Substitutions in a nanobody designed against ribosomal protein bS16

The target was bS16, a protein of the small subunit of the bacterial ribosome. The site was a largely helical surface mixing hydrophobic side chains with polar and charged ones.

Target sequence: MSVRIRLTKVGKKHQVSFRIVAQDAKSKRDGKFLENLGFYNPHAKPELKIKDDRMNFWILRGAKPTEAVTKLLSELNDKRRTTNAKPEEKSSIRP

Starting nanobody sequence: DVQLQASGGGSVQAGGSLRLSCVASQNLSENWQLGWYRQVPGSQRERVALIGPIILSFAGSVEGRFTISRDNAKNSIYLQMNNLKPEDSAVYYCRAERRGVYWGQGTQVTVSS

In silico complex, binder last:
Amino acid sequence: MSVRIRLTKVGKKHQVSFRIVAQDAKSKRDGKFLENLGFYNPHAKPELKIKDDRMNFWILRGAKPTEAVTKLLSELNDKRRTTNAKPEEKSSIRP
Amino acid sequence: DVQLQASGGGSVQAGGSLRLSCVASQNLSENWQLGWYRQVPGSQRERVALIGPIILSFAGSVEGRFTISRDNAKNSIYLQMNNLKPEDSAVYYCRAERRGVYWGQGTQVTVSS
Repeated sequence: MSVRIRLTKVGKKHQVSFRIVAQDAKSKRDGKFLENLGFYNPHAKPELKIKDDRMNFWILRGAKPTEAVTKLLSELNDKRRTTNAKPEEKSSIRP
Repeated sequence: DVQLQASGGGSVQAGGSLRLSCVASQNLSENWQLGWYRQVPGSQRERVALIGPIILSFAGSVEGRFTISRDNAKNSIYLQMNNLKPEDSAVYYCRAERRGVYWGQGTQVTVSS
């Protein structure tokens, strides 16, 4: 079984948001999925929620994220690194 | 099989810092999920930090205080722990996963108030 990690649209025409799902590659894009892995709301206050353990579970078993999902996850990782590892910008005065 | 050796534990006062190291017996750099877990007596091991093929993740209780990194040349991962609190006291274990799961031995961290 070949598994993809894809965005699926949810919500109305003017308030589109996305579910992030693990899905059999042979399934229709908007058809049945194997597991819900998170949610992305792209509006004025963008919100991305990922079930980290479940996302890693599928990736370790060979699931392939789409380019759109890969970009979202990369941005999330950058934010997480900055929050935890980067006080240098706030302490720009270096001796 | 993969063997993991954790080190760097010790005693420190609240507000202090420690750096844990975990050395693997082979290269774990790509397609592996690596991380740190901790356990107090009588409880299950809880996730502290992961660095995986795609997702970097931290437990909420350590967010903003701990960082995780890897050095592929040394087959090592590190946990930098800053602003330590007494509730961070535990035995810390490194973990590596790809198809199977491998654990290091624990290293004790003790934070006194």

Residues were numbered sequentially along each chain, not by an antibody scheme. The starting binder engaged the site mainly through CDR2, helped by CDR1, CDR3 and the framework. Nothing was measured in a laboratory: all structures and outcomes were computed predictions. Each round modified the best design so far, the incumbent, and was compared with it.

Round 1 introduced N31W/W32M/S57D/F58T. The binder's Asn31 and Trp32 (CDR1) had grazed target Leu60, while in CDR2, Ser57 had hydrogen-bonded to target Asp52 and Phe58 had rested on target Asn84. The variant ranked worse and could not be placed reliably. Two neighboring aspartates might repel, but no single substitution could be blamed.

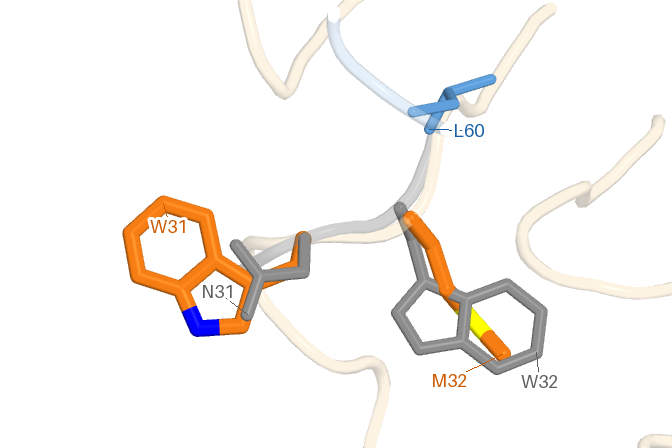
N31W and W32M overlaid on the earlier pose near Leu60, with old side chains gray, new ones orange and target residues blue. Throughout, dashed lines are the polar contacts of just the one model drawn; only those that persist from model to model count as bonds in the text.

In round 2, I55Y/S57R replaced CDR2's Ile55, which lay against target Met55, Asn56 and Leu73, and the serine bonded to Asp52. The calculation disfavored the pair and left the binding geometry uncertain. Either larger side chain may have crowded the interface.

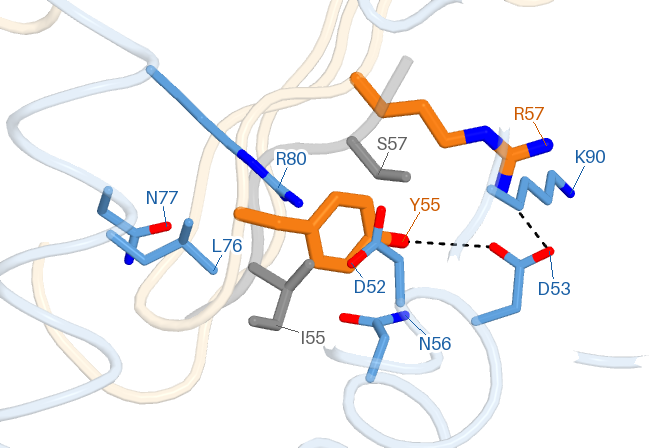
I55Y and S57R with target Asp52, Asn56, Asn77 and Arg80.

F58Y, in round 3, added a hydroxyl to the ring lying on target Asn84. Predicted affinity was essentially unchanged, and the incumbent stayed. Tyrosine kept the ring contact, while binder Thr67 traded its packing on target Asn84 and Ala85 for a hydrogen bond to the Asn84 backbone.

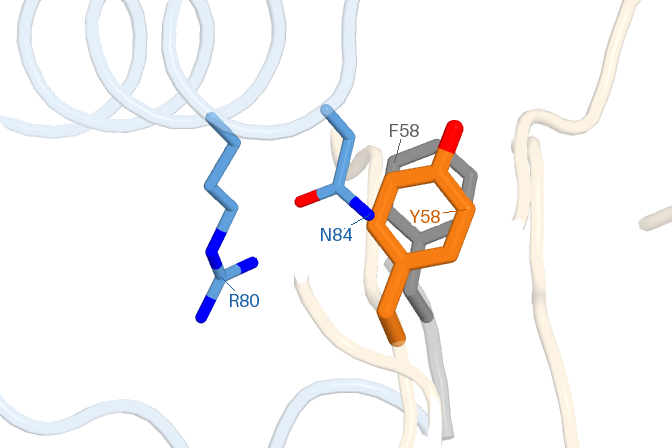
F58Y with target Arg80 and Asn84.

Round 4 combined Q33P/I51M/I55G/S57P. The binder's Gln33 (CDR1) had hydrogen-bonded to target Asn56 and touched Leu60, whereas its Ile51 (CDR2) had no consistent contact. Ile55 and Ser57 had met the target around Met55 and Asp52. A weaker binder was expected, and no dependable pose emerged. Glycine and proline could have reshaped CDR2, although the effects were inseparable.

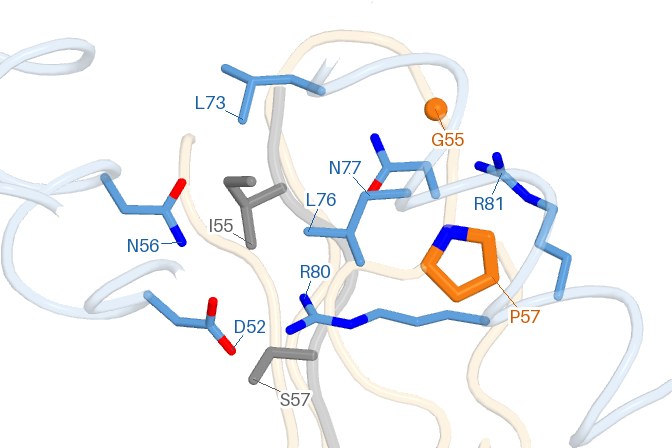
I55G and S57P overlaid on the earlier pose near target Asp52, Asn56 and Leu73.

Round 5 tested F58L, exchanging the ring on target Asn84 for a branched chain. It ranked worse, with an unresolved pose. A flat aromatic face possibly suited the asparagine amide better.

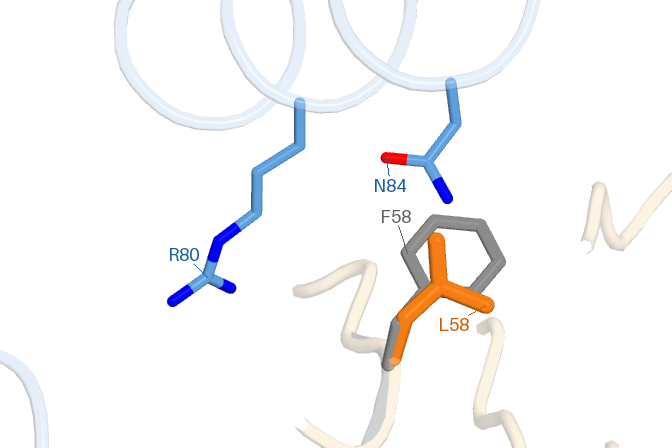
F58L overlaid on the earlier pose beside target Arg80 and Asn84.

I54R/L56I followed in round 6, both in CDR2. Ile54 had packed against target Ile59 and Leu73, and Leu56 against Arg80 and Arg81. Both had backbone hydrogen bonds to target Asn77, and Leu56 had another to Arg80. Predicted affinity decreased, and the placement became uncertain. A charge in the hydrophobic patch was a plausible cause, though not an isolated one.

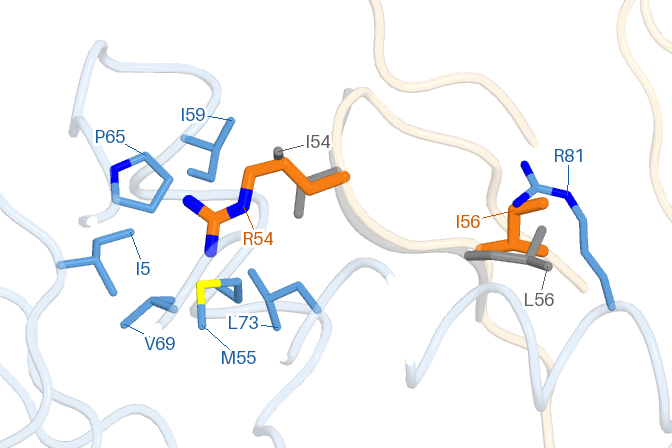
I54R and L56I overlaid on the earlier pose near target Ile59, Leu73 and Arg81.

Round 7 applied S57R alone, removing the hydroxyl bonded to target Asp52. The calculation disfavored it and gave no trustworthy pose. Although arginine complements aspartate in charge, it was probably too long for this spot.

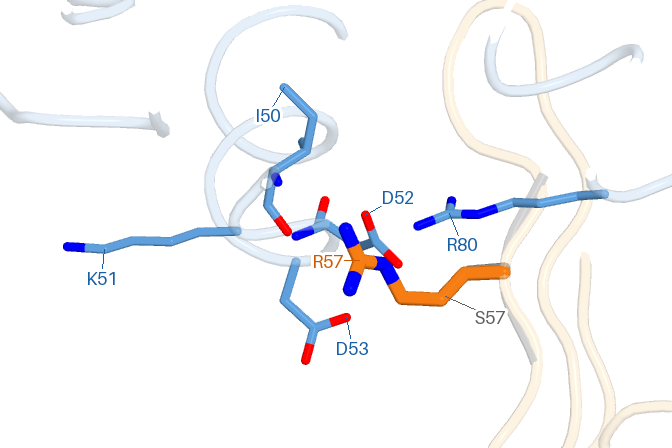
S57R overlaid on the earlier pose near target Asp52, Asp53 and Arg80.

In round 8, N31L altered a CDR1 residue that only brushed target Leu60. The variant ranked about level and was not kept. Leucine made equally marginal contact, suggesting a peripheral position.

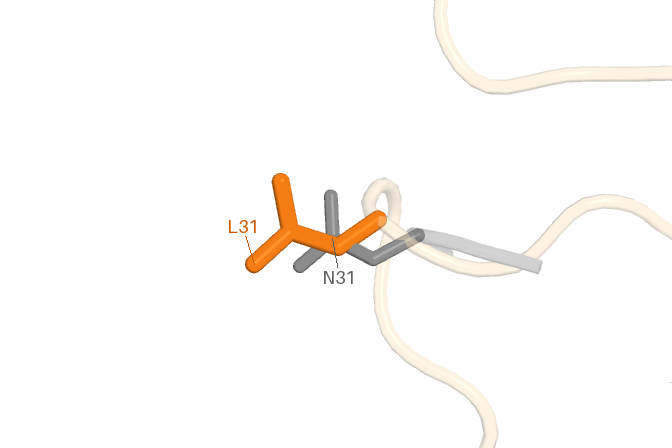
N31L, with no target residue close enough to be drawn.

Round 9 made L56R, at the leucine lying against target Arg80 and Arg81. This was expected to be a weaker binder, and its orientation was uncertain. Repulsion among the three arginines was a likely explanation.

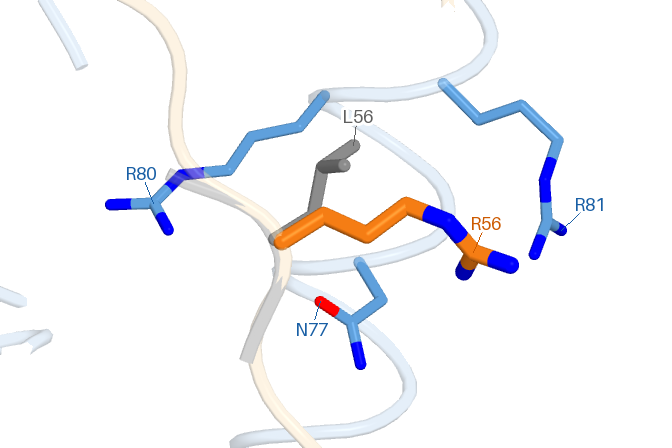
L56R with target Asn77, Arg80 and Arg81.

I54Y, in round 10, enlarged the residue contacting target Ile59 and Leu73. Predicted affinity increased, and the variant became the incumbent. Tyrosine kept those contacts and the backbone bond to Asn77 while also reaching target Pro65. Fuller coverage of this hydrophobic patch apparently outweighed binder Leu56's loss of packing on Arg80.

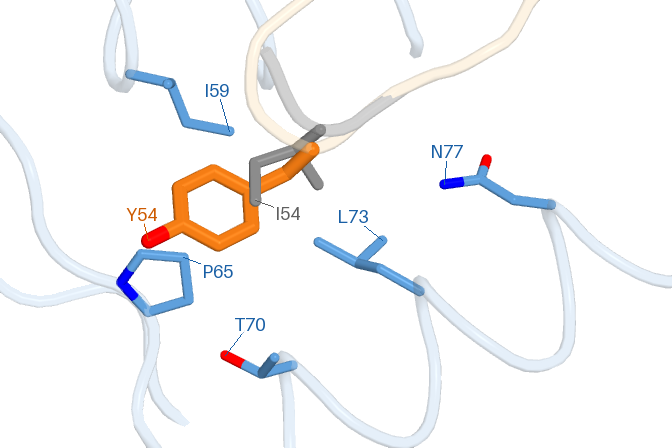
I54Y with target Ile59, Pro65, Thr70, Leu73 and Asn77.

Round 11 tried F58S on the new incumbent, removing the ring from target Asn84. It ranked far worse and yielded no reliable complex. Serine presumably covered too little of the surface that the ring had occupied.

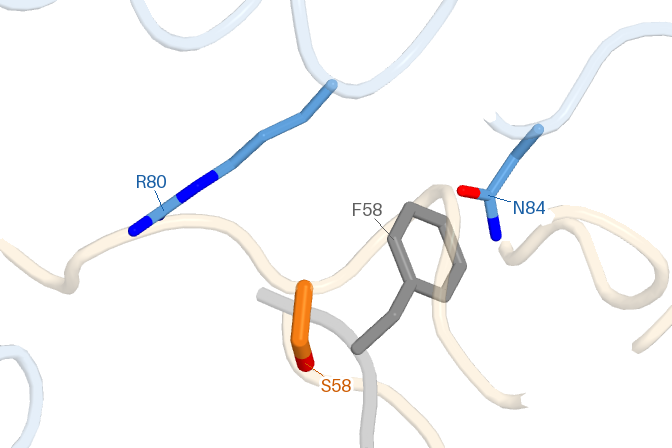
F58S overlaid on the earlier pose beside target Arg80 and Asn84.

In round 12, Q33A shortened the glutamine that bonded to target Asn56 and touched Leu60. The calculation strongly favored it, and it was carried forward. Alanine retained only the Leu60 contact, but binder Leu50 now packed on Asn56 and binder Leu56 regained its packing on Arg80. The glutamine's bulk may have hindered close seating by more than its hydrogen bond was worth.

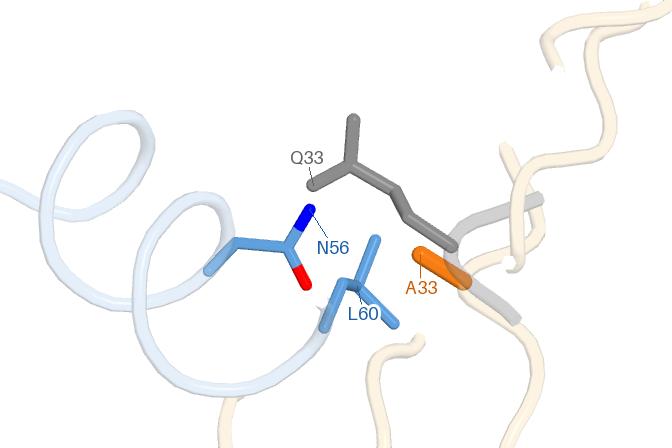
Q33A with target Asn56 and Leu60.

Round 13 repeated F58L, at the ring on target Asn84, in this background. Predicted affinity decreased. Leucine scarcely reached Asn84 and binder Thr67 stopped packing on it, although binder Ile55 gained contact with target Ile50. This again pointed to a preference for a ring.

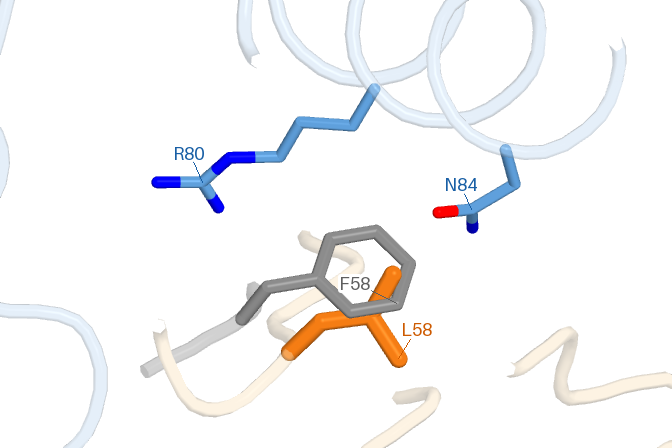
F58L with target Arg80 and Asn84.

L56Q, in round 14, replaced the leucine then packed on target Asn77, Arg80 and Arg81. A much weaker binder was expected. The backbone hydrogen bonds survived, but all of that packing disappeared, as did binder Leu50's on target Asn56. Leucine's nonpolar contact with the arginine stems therefore seemed important, beyond simply avoiding a charge.

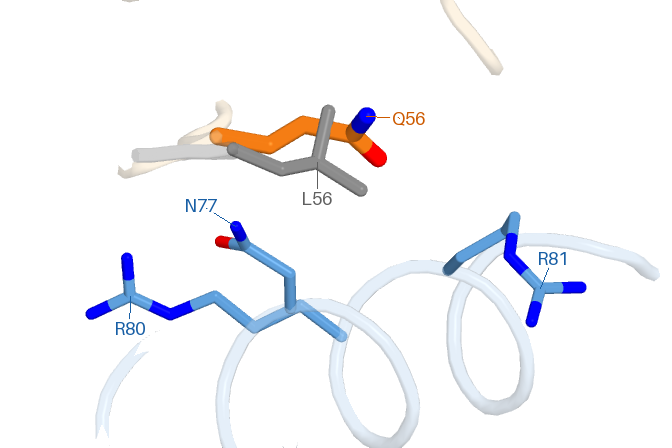
L56Q with target Asn77, Arg80 and Arg81.

Round 15 paired P53Q/L56R, changing the CDR2 proline on target Ile59 and Leu60 along with the same leucine. The variant ranked far worse. Gln53 made no lasting contact, and Arg56 kept its backbone bonds but lost packing on Arg80 and brought its charge near Arg81. Binder Glu63 also left target Thr83. Both substitutions may have contributed.

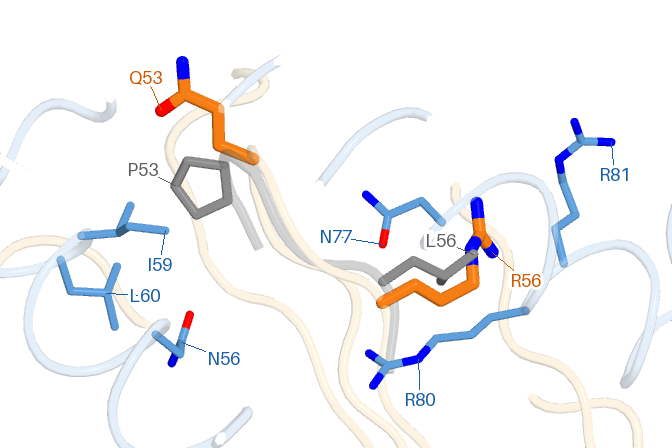
P53Q and L56R with target Ile59, Leu60, Arg80 and Arg81.

Round 16 introduced I55L/V101A. The binder's Ile55 had lain against target Asp52, Met55 and Leu73, while Val101 in CDR3 had no regular contact. The pair was favored by the calculation and became the incumbent. Leu55 kept Asp52 and Met55 but lost Leu73, Ala101 stayed off the target, and binder Leu50 no longer packed on Asn56. The contacts did not explain the gain.

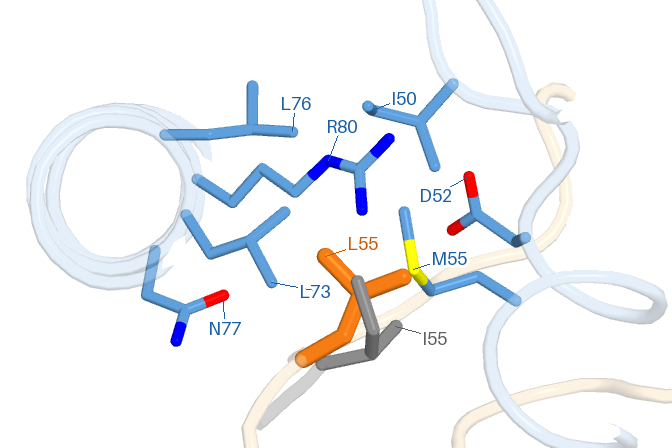
I55L with target Asp52, Met55 and Leu73.

In round 17, N31L/A33P/L55I/S57T changed two binder residues at target Leu60, the leucine on Asp52 and Met55, and the serine bonded to Asp52. Predicted affinity decreased sharply. Thr57 preserved the hydrogen bond, and binder Ile55 and Tyr54 both gained packing on Leu73. However, Pro33 only skimmed Leu60, and Leu31 and CDR3's Glu97 lost it. Poorer coverage of Leu60 was a possible cause, attributable to no one substitution.

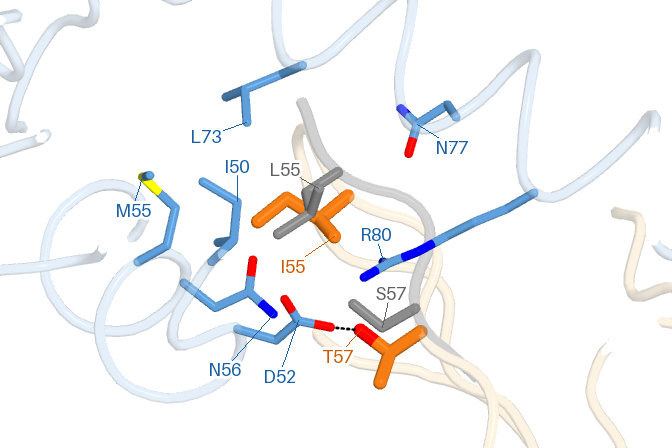
L55I and S57T with target Asp52, Met55 and Leu73.

Round 18 made L56G, deleting the side chain against target Asn77, Arg80 and Arg81. It was strongly disfavored by the calculation, and no clear pose remained. Glycine probably both sacrificed the packing and loosened the loop.

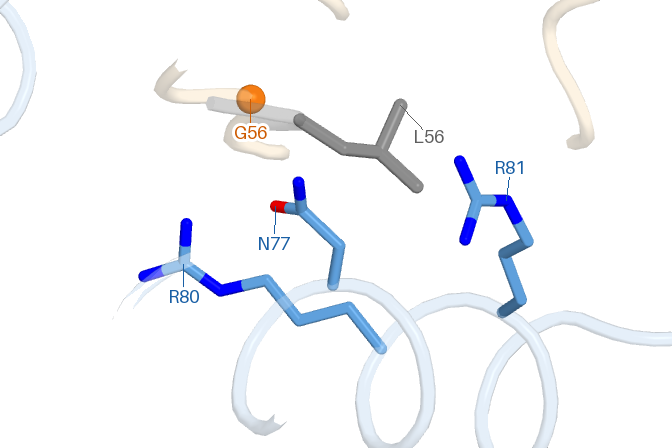
L56G overlaid on the earlier pose beside target Asn77, Arg80 and Arg81.

Round 19 combined E30D/L34V/L50R/F58Y. The binder's Glu30 and Leu34 (CDR1) had no persistent contacts, Leu50 (CDR2) grazed target Asn56, and Phe58 lay on Asn84. The variant ranked better and replaced the incumbent. Arg50 formed a salt bridge with target Asp53, hydrogen-bonded to the Asp52 backbone and packed on Asn56, while Asp30 and Val34 stayed off the target. Tyr58 kept its ring on Asn84, and binder Thr67 again exchanged Ala85 packing for a bond to the Asn84 backbone. Since F58Y had been neutral earlier, Arg50 was the likeliest contributor, though it was never tested alone.

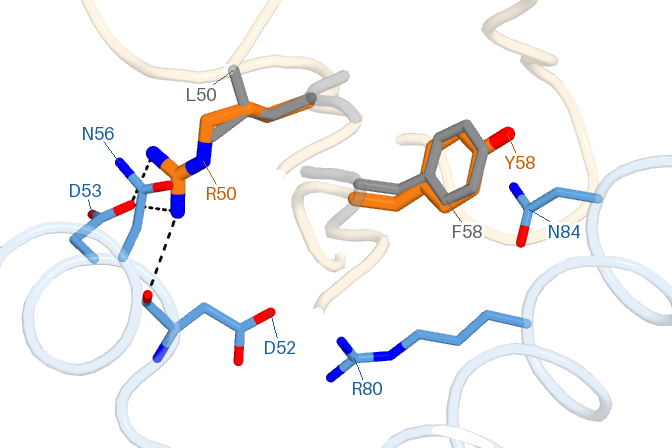
L50R and F58Y with target Asp52, Asp53, Asn56 and Asn84.

That variant, carrying E30D/Q33A/L34V/L50R/I54Y/I55L/F58Y/V101A, was the best overall. It ranked far better than the start, and its interface was predicted with confidence.

Final nanobody sequence: DVQLQASGGGSVQAGGSLRLSCVASQNLSDNWAVGWYRQVPGSQRERVARIGPYLLSYAGSVEGRFTISRDNAKNSIYLQMNNLKPEDSAVYYCRAERRGAYWGQGTQVTVSS

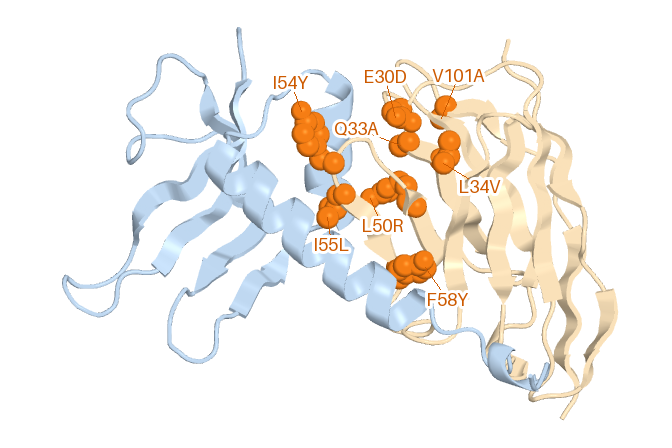
The final complex, with the target pale blue, the binder pale orange and side chains differing from the start as orange spheres.

Overall, the predictions favored a binder whose CDR2 matched each part of the site. Tyrosine at binder position 54 covered target Ile59, Pro65 and Thr70, and leucine at 56 lay along Arg80 and Arg81, with both backbones bonded to Asn77. Position 58 preferred an aromatic ring on target Asn84, which framework residues Val62, Phe66 and Thr67 also held by hydrogen bonds. A small alanine at 33 suited target Leu60, alongside binder Pro53 and Glu97. With less direct evidence, the favored design had leucine at 55 against target Met55, serine at 57 bonded to Asp52, and arginines at 47 and 50 paired with Asp53.

The predictions argued against arginine, glutamine or glycine at binder position 56, leucine or serine at 58, arginine at 57, and the longer glutamine at 33. Charge at 54, glutamine at 53 and proline at 33 were also suspect, but appeared only in combination with other substitutions.